The target is a MIP18 family-like domain-containing protein from Myxococcota, and the sequence shown may be only one domain of it. The binder is a nanobody, a single antibody domain that meets its target mainly through three loops, CDR1, CDR2 and CDR3. Nothing described here has been made or tested: the structures and the binding effects alike are computed predictions.

Target sequence: MSDQPLPLKELDEVLEDLVTLLKNPDVGAELTARGVNVSLAIVGAEGLAAYVHGDKERAADDLLTVGEEIKSRLAQSGSEEKPS
Starting nanobody: QVQLVETGGGLVQPGGSLRLSCAASGFTFSYYSMGWARQVPGKGLEWVSYINPLSAARYQDSVKGRFTISRDNAKSTVYLQMNSLKPEDTAVYYCATEIVDQETGEGEMSWGQGTQVTVSS

This is the structural model for those sequences.
Amino acid sequence: MSDQPLPLKELDEVLEDLVTLLKNPDVGAELTARGVNVSLAIVGAEGLAAYVHGDKERAADDLLTVGEEIKSRLAQSGSEEKPS
Amino acid sequence: QVQLVETGGGLVQPGGSLRLSCAASGFTFSYYSMGWARQVPGKGLEWVSYINPLSAARYQDSVKGRFTISRDNAKSTVYLQMNSLKPEDTAVYYCATEIVDQETGEGEMSWGQGTQVTVSS
């Protein structure tokens, strides 16, 4: 009775709540100040929600775009590191 | 107060081009997917295209290859480049987004006033 896994419907609702939180301007501003790419986080959360909902095409579009953005940012950061 | 203001509509011959713009204000533009819809006279409203916060775009089949949606987050503006226009593209074009109510978590559609596109010889 206790400690059961979260049902898929409830997980979808949690992911929608996360998107709502990330879209809060005060939360978004605080996360941005801490170096978080809020738009990337939103698309990632929306893509995962789409996956849980069974919308495989939207999930793939969103999640691949997030992965490409992360790889691009890592390449830029790595190229700026000085050897010593 | 969310505002969406479309511009760029007009009269154009078949095969011509137009670029629609939608200036957005009253919300954090870069957090939201943006879309274009159109109302053909005597018919219902239909989605044309949308673009997510990271600029991934989707299109209705009838406009693929002819229309391109894009966004400029620094200017809070979304665009629709319409090429190879056909008479059946004649419609009022609306910019739209789903605004999340921070207290309830529910989404509500926000629409612009629309801009007329007329494709006729």
């Amino acid at each position: 009775m206790s400690d059961q896994p979260l049902p898929l419907k409830e997980l979808d609702e949690v992911l929608e709540d996360l998107v709502t939180l990330l879209k809060n301007p005060d939360v978004g501003a605080e996360l941005t100040a801490r170096g978080v790419n809020v738009s990337l986080a939103i698309v990632g959360a929306e893509g995962l929600a789409a996956y849980v909902h069974g919308d495989k095409e939207r999930a793939a579009d969103d999640l691949l775009t997030v992965g490409e953005e992360i790889k691009s940012r890592l390449a830029q950061s790595g190229s700026e590191e000085k050897p010593s | 107060q969310v505002q969406l203001v479309e511009t760029g509509g007009g009269l154009v011959q078949p095969g011509g081009s137009l670029r629609l713009s939608c200036a957005a204000s009253g919300f954090t533009f870069s957090y939201y997917s943006m879309g274009w819809a159109r109302q053909v006279p005597g018919k219902g409203l239909e989605w044309v295209s949308y673009i997510n916060p990271l600029s991934a775009a989707r299109y209705q089949d009838s406009v693929k290859g002819r229309f391109t949606i894009s966004r400029d987050n620094a200017k809070s503006t979304v665009y629709l480049q319409m090429n190879s226009l056909k008479p059946e593209d004649t419609a009022v074009y609306y910019c739209a987004t789903e605004i999340v109510d921070q207290e309830t978590g529910e989404g509500e559609m926000s629409w612009g006033q629309g801009t007329q596109v007329t494709v006729s010889s």

Residues are numbered sequentially along each chain. The starting design sits on a mostly helical face of the target, and its three loops divide the work. In CDR1, the backbone of S30 hydrogen-bonds to target S39, Y31 lies against target K23, G28, V38 and I42, and Y32 rests on target K23. In CDR2, L54 fills a largely greasy patch made by target S39, L40, V43, T65 and V66. Around it, N52 touches target V43 and hydrogen-bonds to target D62, P53 also touches V43, A56 meets target T65, and R58 forms salt bridges with target E57 and D61. In CDR3, V100 leans on target T20, while the side chain of Q102 hydrogen-bonds to the backbone of T20 and to target N24. This is the first baseline. Each mutant below is compared with the baseline of the moment, and it is worth pausing at each named mutation to guess its effect.

The first mutant combines P53→I and R58→Y, both in CDR2. It is predicted to bind far more weakly, so the starting design remains the baseline. P53 had touched target V43, and R58 had paired with the acids E57 and D61. The model cannot place the mutant reliably, so its new contacts are unknown. Tyrosine has no positive charge to offer those two acids, which may be part of the problem, but the pair does not show how much each mutation contributes.

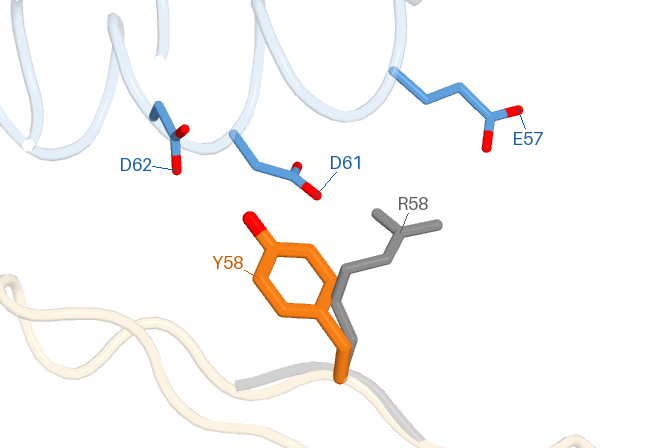
Close-up of R58→Y, with the mutant laid onto the earlier design's pose, the old side chain gray, the new one orange and target residues E57, D61 and D62 blue. Here and below, any dashes link polar atoms that lie close in one sampled model; only those that persist from model to model count as bonds in the text.

The next mutant carries Y31→H alone, in CDR1. Its predicted affinity is about level with the baseline, which is left unchanged. Tyrosine reaches target K23, G28, V38 and I42; histidine keeps only V38 and I42. The smaller ring gives up part of the contact surface at little predicted cost, perhaps because it still covers those two greasy residues.

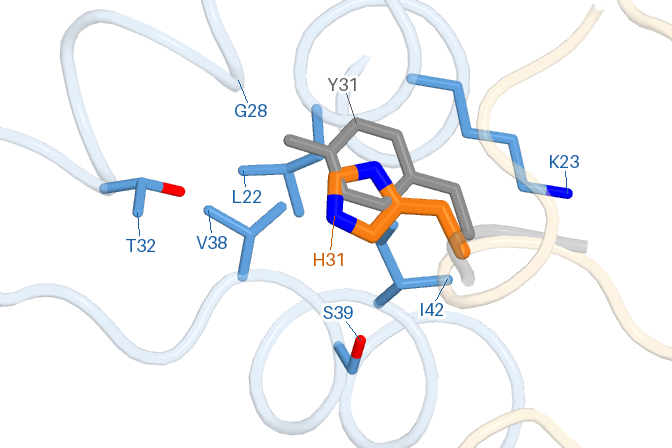
Close-up of Y31→H beside target residues L22, K23, G28, T32, V38, S39 and I42.

Y31→F and L54→N come together in the following mutant. The modelled interface deteriorates severely, and the baseline stands. Phenylalanine keeps the aromatic ring of Y31 but drops its hydroxyl, while asparagine puts a short polar side chain where L54 had met target S39, L40, V43, T65 and V66. Neither new residue has a dependable modelled position. Polar N54 looks like a poor match for the greasy part of that patch, though this double mutant cannot prove it is the cause.

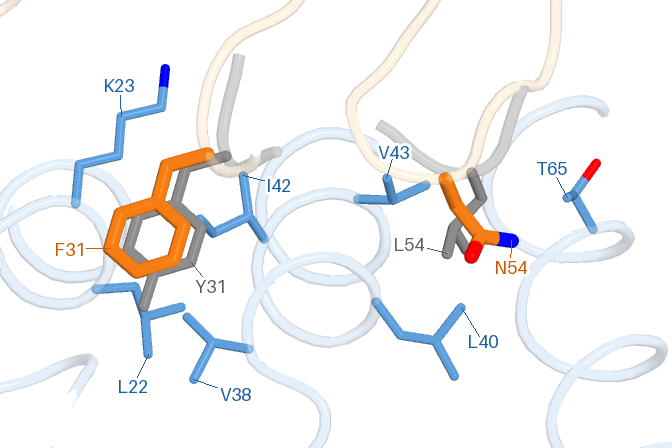
Close-up of Y31→F and L54→N, with target residues L22, K23, V38, L40, I42, V43 and T65.

Y32→D, a single mutation in CDR1, is expected to give a much weaker binder, and the baseline is not replaced. The contacts alone would suggest otherwise: Y32 merely rests on target K23, whereas D32 forms a salt bridge with that same lysine. One possible reason is that the small acid gives up the broad aromatic surface of tyrosine, and the new charge pair does not make up for it.

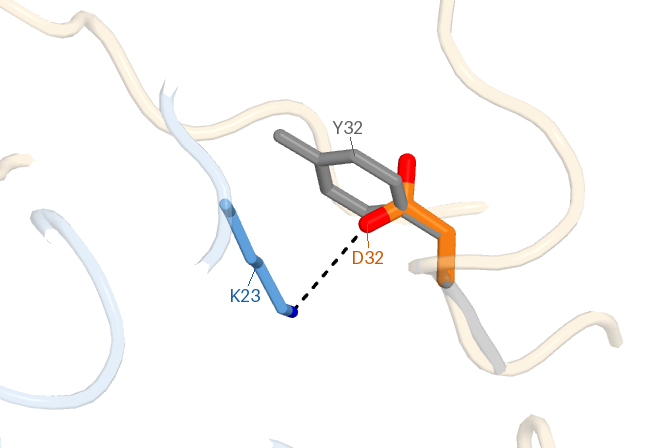
Close-up of Y32→D facing target residue K23.

Another double mutant pairs Y31→I in CDR1 with G105→D in CDR3. It is predicted to bind far more weakly, and the baseline carries on as before. I31 keeps target K23 and I42 but loses G28 and V38. D105 does gain contact with target T20, which G105 hardly reached, yet Q102 loses its hydrogen bond to the backbone of T20. The lost contacts plausibly outweigh the gained one, but the two mutations cannot be judged separately.

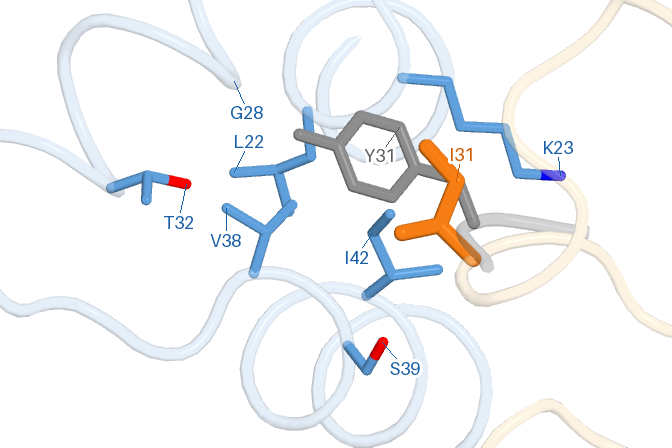
Close-up of Y31→I, with target residues L22, K23, G28, T32, V38, S39 and I42.

Y32→H and L54→M are tested together next. Predicted affinity falls clearly, though not as steeply as in the mutants with severe losses, and the baseline holds. H32 still lies against target K23. M54 keeps target S39, L40, V43 and T65 but exchanges V66 for E69, while P53 picks up a contact with S39. Trading a greasy neighbor for a charged one may suit methionine poorly, but H32 could be equally responsible.

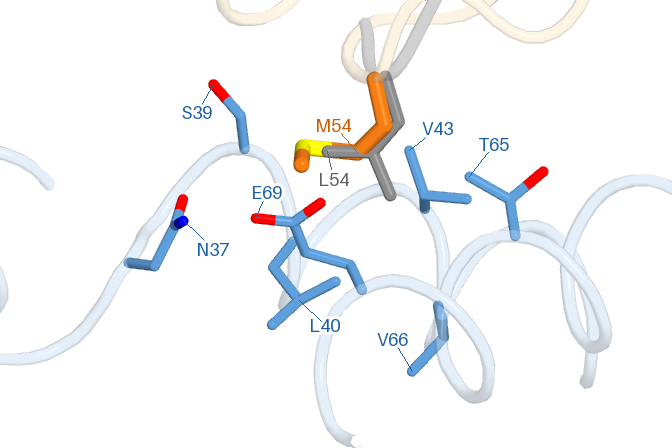
Close-up of L54→M among target residues N37, S39, L40, V43, T65, V66 and E69.

L54→I on its own swaps one branched greasy side chain for another of the same size. The modelled interface is essentially unchanged in strength, and the baseline stays. I54 keeps all five of leucine's contacts, with target S39, L40, V43, T65 and V66, and P53 additionally touches S39. The similar size and greasiness of the two side chains probably explain the even result.

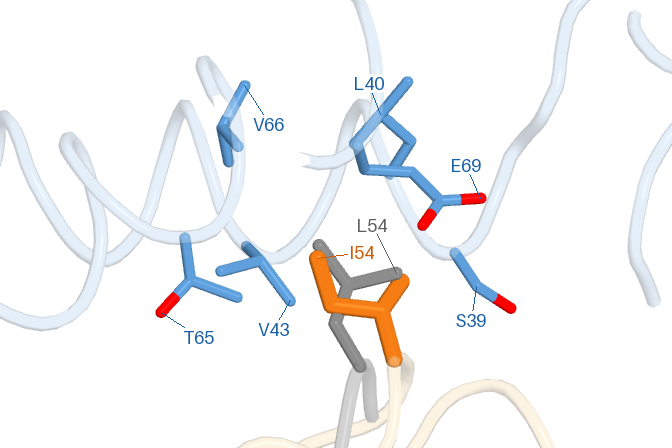
Close-up of L54→I against target residues S39, L40, V43, T65, V66 and E69.

L54→Q, again a lone mutation, is predicted to weaken binding greatly, so L54 is retained in the baseline. Glutamine is not much different in size from leucine, but it ends in a polar amide. The model finds no trustworthy placement for it, so the loss of leucine's contacts cannot be traced one by one. The likeliest reason is polarity: the amide would have to give up water to sit beside L40, V43 and V66 of the target.

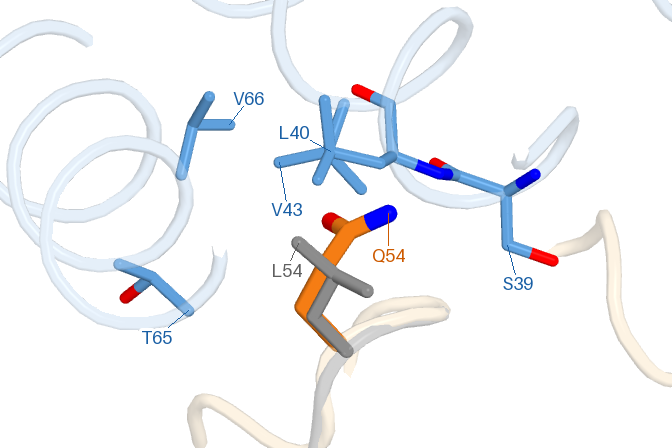
Close-up of L54→Q, with the mutant laid onto the earlier design's pose, beside target residues S39, L40, V43, T65 and V66.

Y32→W now joins G105→S. The pair is expected to be a much weaker binder, and the baseline does not move. Y32 had rested on target K23, and G105 had scarcely met target T20. With the mutant's pose uncertain, the contacts do not explain the drop, nor do they show whether the larger aromatic residue or the serine matters more.

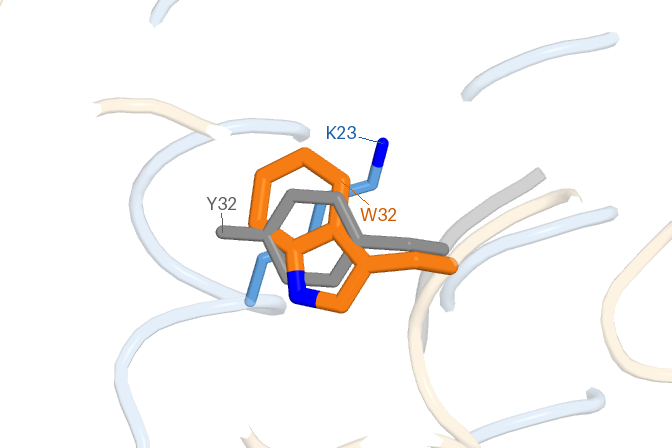
Close-up of Y32→W near target residue K23.

Y31→M and P53→I form the next mutant. Predicted affinity falls a long way, and the baseline is kept. Y31 had covered target K23, G28, V38 and I42, and P53 had touched V43. Both replacements are greasy, so greasiness alone does not secure a good prediction here. The model gives neither one a firm position, and the cause remains open.

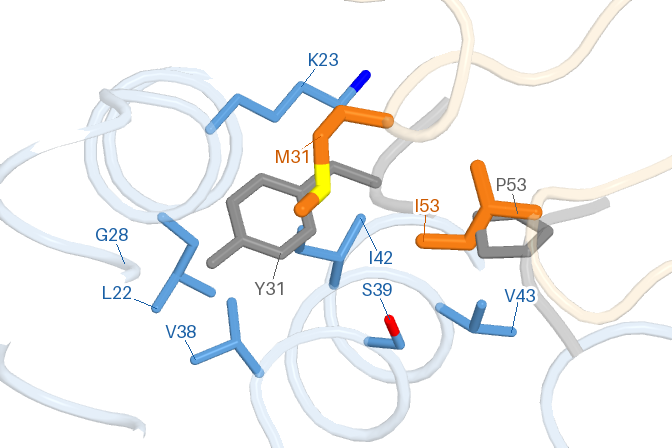
Close-up of Y31→M and P53→I, with target residues L22, K23, G28, V38, S39, I42 and V43.

A56→S in CDR2 is combined with G105→Y in CDR3. This mutant is predicted to bind more tightly, and it becomes the new baseline. S56 keeps alanine's contact with target T65 and adds a hydrogen bond to it. Y105 lies against target D17 and T20, where glycine had almost no contact, and V100 now also reaches K23. Tyrosine's added surface is a plausible source of the gain, but serine's hydrogen bond may contribute too, and the pair does not divide the credit.

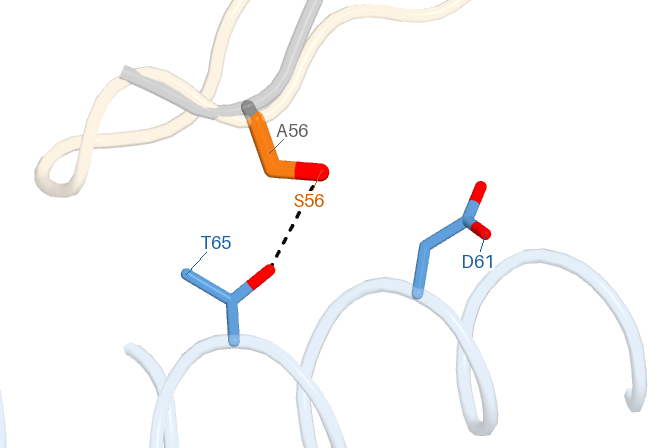
Close-up of A56→S beside target residues D61 and T65.

With S56 and Y105 in place, N52→V is tried alone. It is expected to weaken the binder greatly, so the baseline keeps N52. Asparagine touches target V43 and hydrogen-bonds to target D62. Valine could still offer a greasy surface, but its side chain cannot form a hydrogen bond, and leaving D62 without that partner may be costly. The mutant's own contacts cannot be read with confidence.

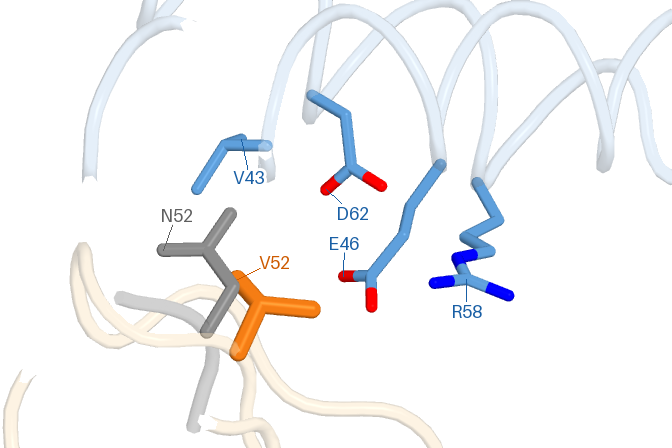
Close-up of N52→V, with target residues V43, E46, R58 and D62.

S33→R is a single mutation in CDR1. The modelled interface improves, and R33 enters the baseline. S33 had only grazed target E46; R33 makes salt bridges with target E46 and D62. It also lies against the target's own R58, which brings two positive charges close together. The attraction to two acids presumably outweighs that repulsion.

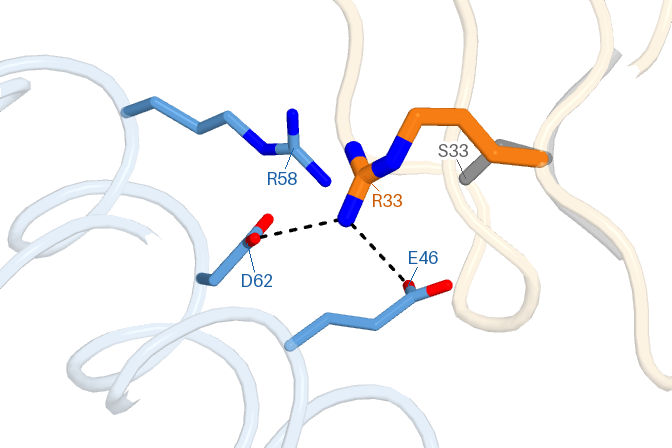
Close-up of S33→R among target residues E46, R58 and D62.

R33→G and Y105→G are then made together, removing two large side chains. The mutant is predicted to bind more weakly, a clear loss, and the baseline retains both residues. G33 has no lasting contact with the target, and G105 hardly meets T20. Elsewhere, the binder's R58 loses its salt bridge with target E57, and V100 loses its contact with K23. Glycine has no side chain to supply either charge or surface, which fits the result, although the two losses are not separated.

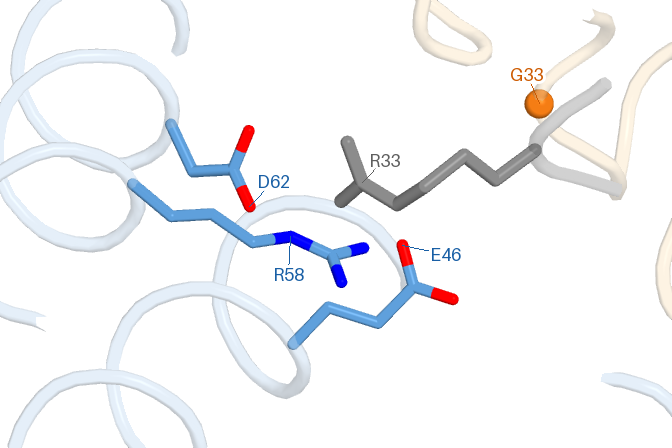
Close-up of R33→G, with target residues E46, R58 and D62.

Y50→E is made alone in CDR2. Predicted affinity rises, and the mutant is adopted as the baseline. Y50 had just brushed the target's R58, whereas E50 forms a salt bridge with it. The binder's own R58 now also sits near the target's R58, an unfavorable pairing of like charges. Even so, an acid facing the target's arginine is a sensible explanation for the gain.

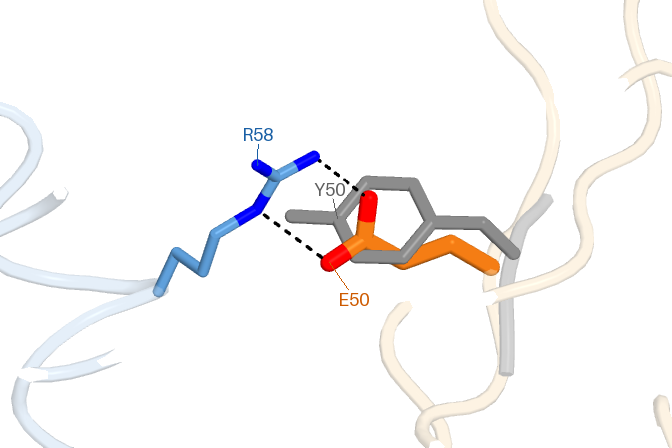
Close-up of Y50→E facing target residue R58.

R33→E and Q102→Y arrive together. The modelled interface deteriorates severely, and the baseline is unaffected. E33 pairs with the target's R58 but sits close to the like-charged E46, and the salt bridges from R33 to E46 and D62 are gone. Y102 touches target K23, N24 and P25, but glutamine's hydrogen bonds to N24 and the backbone of T20 disappear. P53 also loses S39, and S56 loses a hydrogen bond to D61. The reversed charge at position 33 is one likely contributor among several.

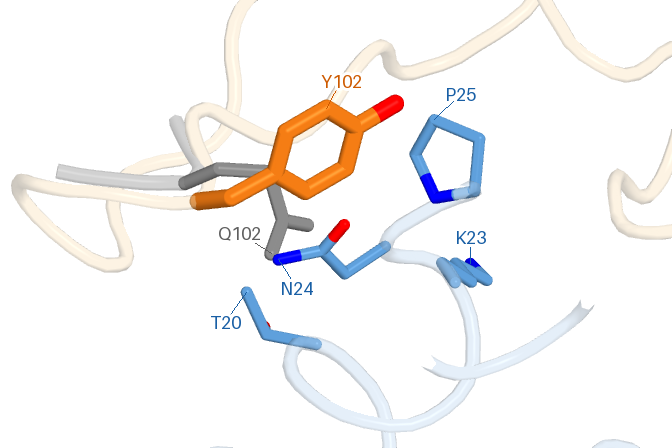
Close-up of Q102→Y, with target residues T20, K23, N24 and P25.

A57→D in CDR2 accompanies Y105→F in CDR3. The predicted strength is about the same, and the baseline is left as it is. D57, like A57, makes only marginal contact with target D61. F105 keeps tyrosine's contacts with D17 and T20, and Q102 gains a contact with T20. The preserved aromatic ring may account for the steady result, though a small gain and a small loss within the pair could also cancel.

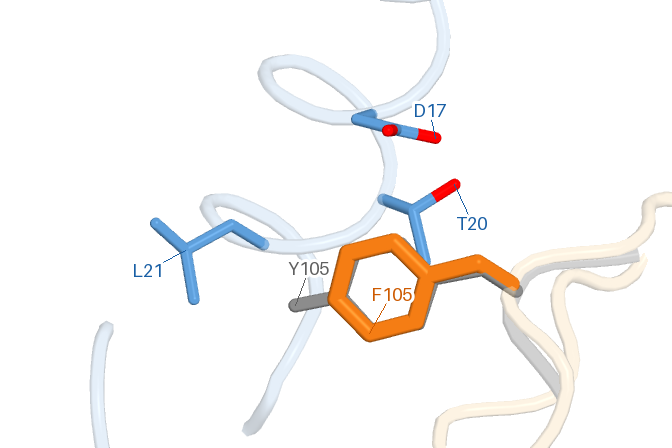
Close-up of Y105→F beside target residues D17, T20 and L21.

The best design overall is therefore the baseline carrying S33→R, Y50→E, A56→S and G105→Y. It is predicted to bind far more tightly than the starting nanobody, with a confidently modelled interface.

Final nanobody: QVQLVETGGGLVQPGGSLRLSCAASGFTFSYYRMGWARQVPGKGLEWVSEINPLSSARYQDSVKGRFTISRDNAKSTVYLQMNSLKPEDTAVYYCATEIVDQETYEGEMSWGQGTQVTVSS

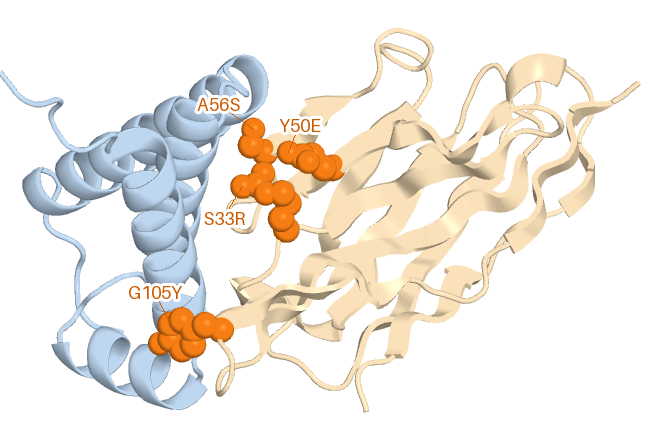
The whole final complex, with the target pale blue, the binder pale orange and the side chains that differ from the start shown as orange spheres.

Taken together, the predictions favor a binder that matches greasy surface with greasy side chains and charge with opposite charge. Position 54 calls for a branched greasy residue: leucine and isoleucine are predicted to serve equally well, glutamine alone is heavily penalized, and asparagine and methionine appear only in weaker pairs. Position 52 favors asparagine, which can hydrogen-bond to target D62, over valine.

The charged part of the target offers the clearest gains. Arginine at 33 suits E46 and D62, and glutamate at 50 suits the target's R58; each is supported by a single mutation. Reversing the charge at 33 is best avoided, although that test also altered Q102. Arginine at 58 remains a reasonable choice near E57 and D61, but its only replacement came with P53→I, and in the final model it lies against these acids without a clear salt bridge.

In CDR1, position 31 tolerates histidine as well as tyrosine, while its other replacements were tested only in pairs. Tyrosine at 32 is worth keeping, since aspartate fails in the predictions despite its salt bridge with K23. In CDR3, an aromatic residue at 105 looks useful against D17 and T20, and glutamine at 102 supplies hydrogen bonds worth preserving, though the evidence for both comes from paired mutations. The same caution applies to serine at 56, and to proline at 53, whose isoleucine replacement appears only in two much weaker pairs. The broader lesson is that a new contact is not enough: it should suit its neighbors and should not cost the binder contacts it already has.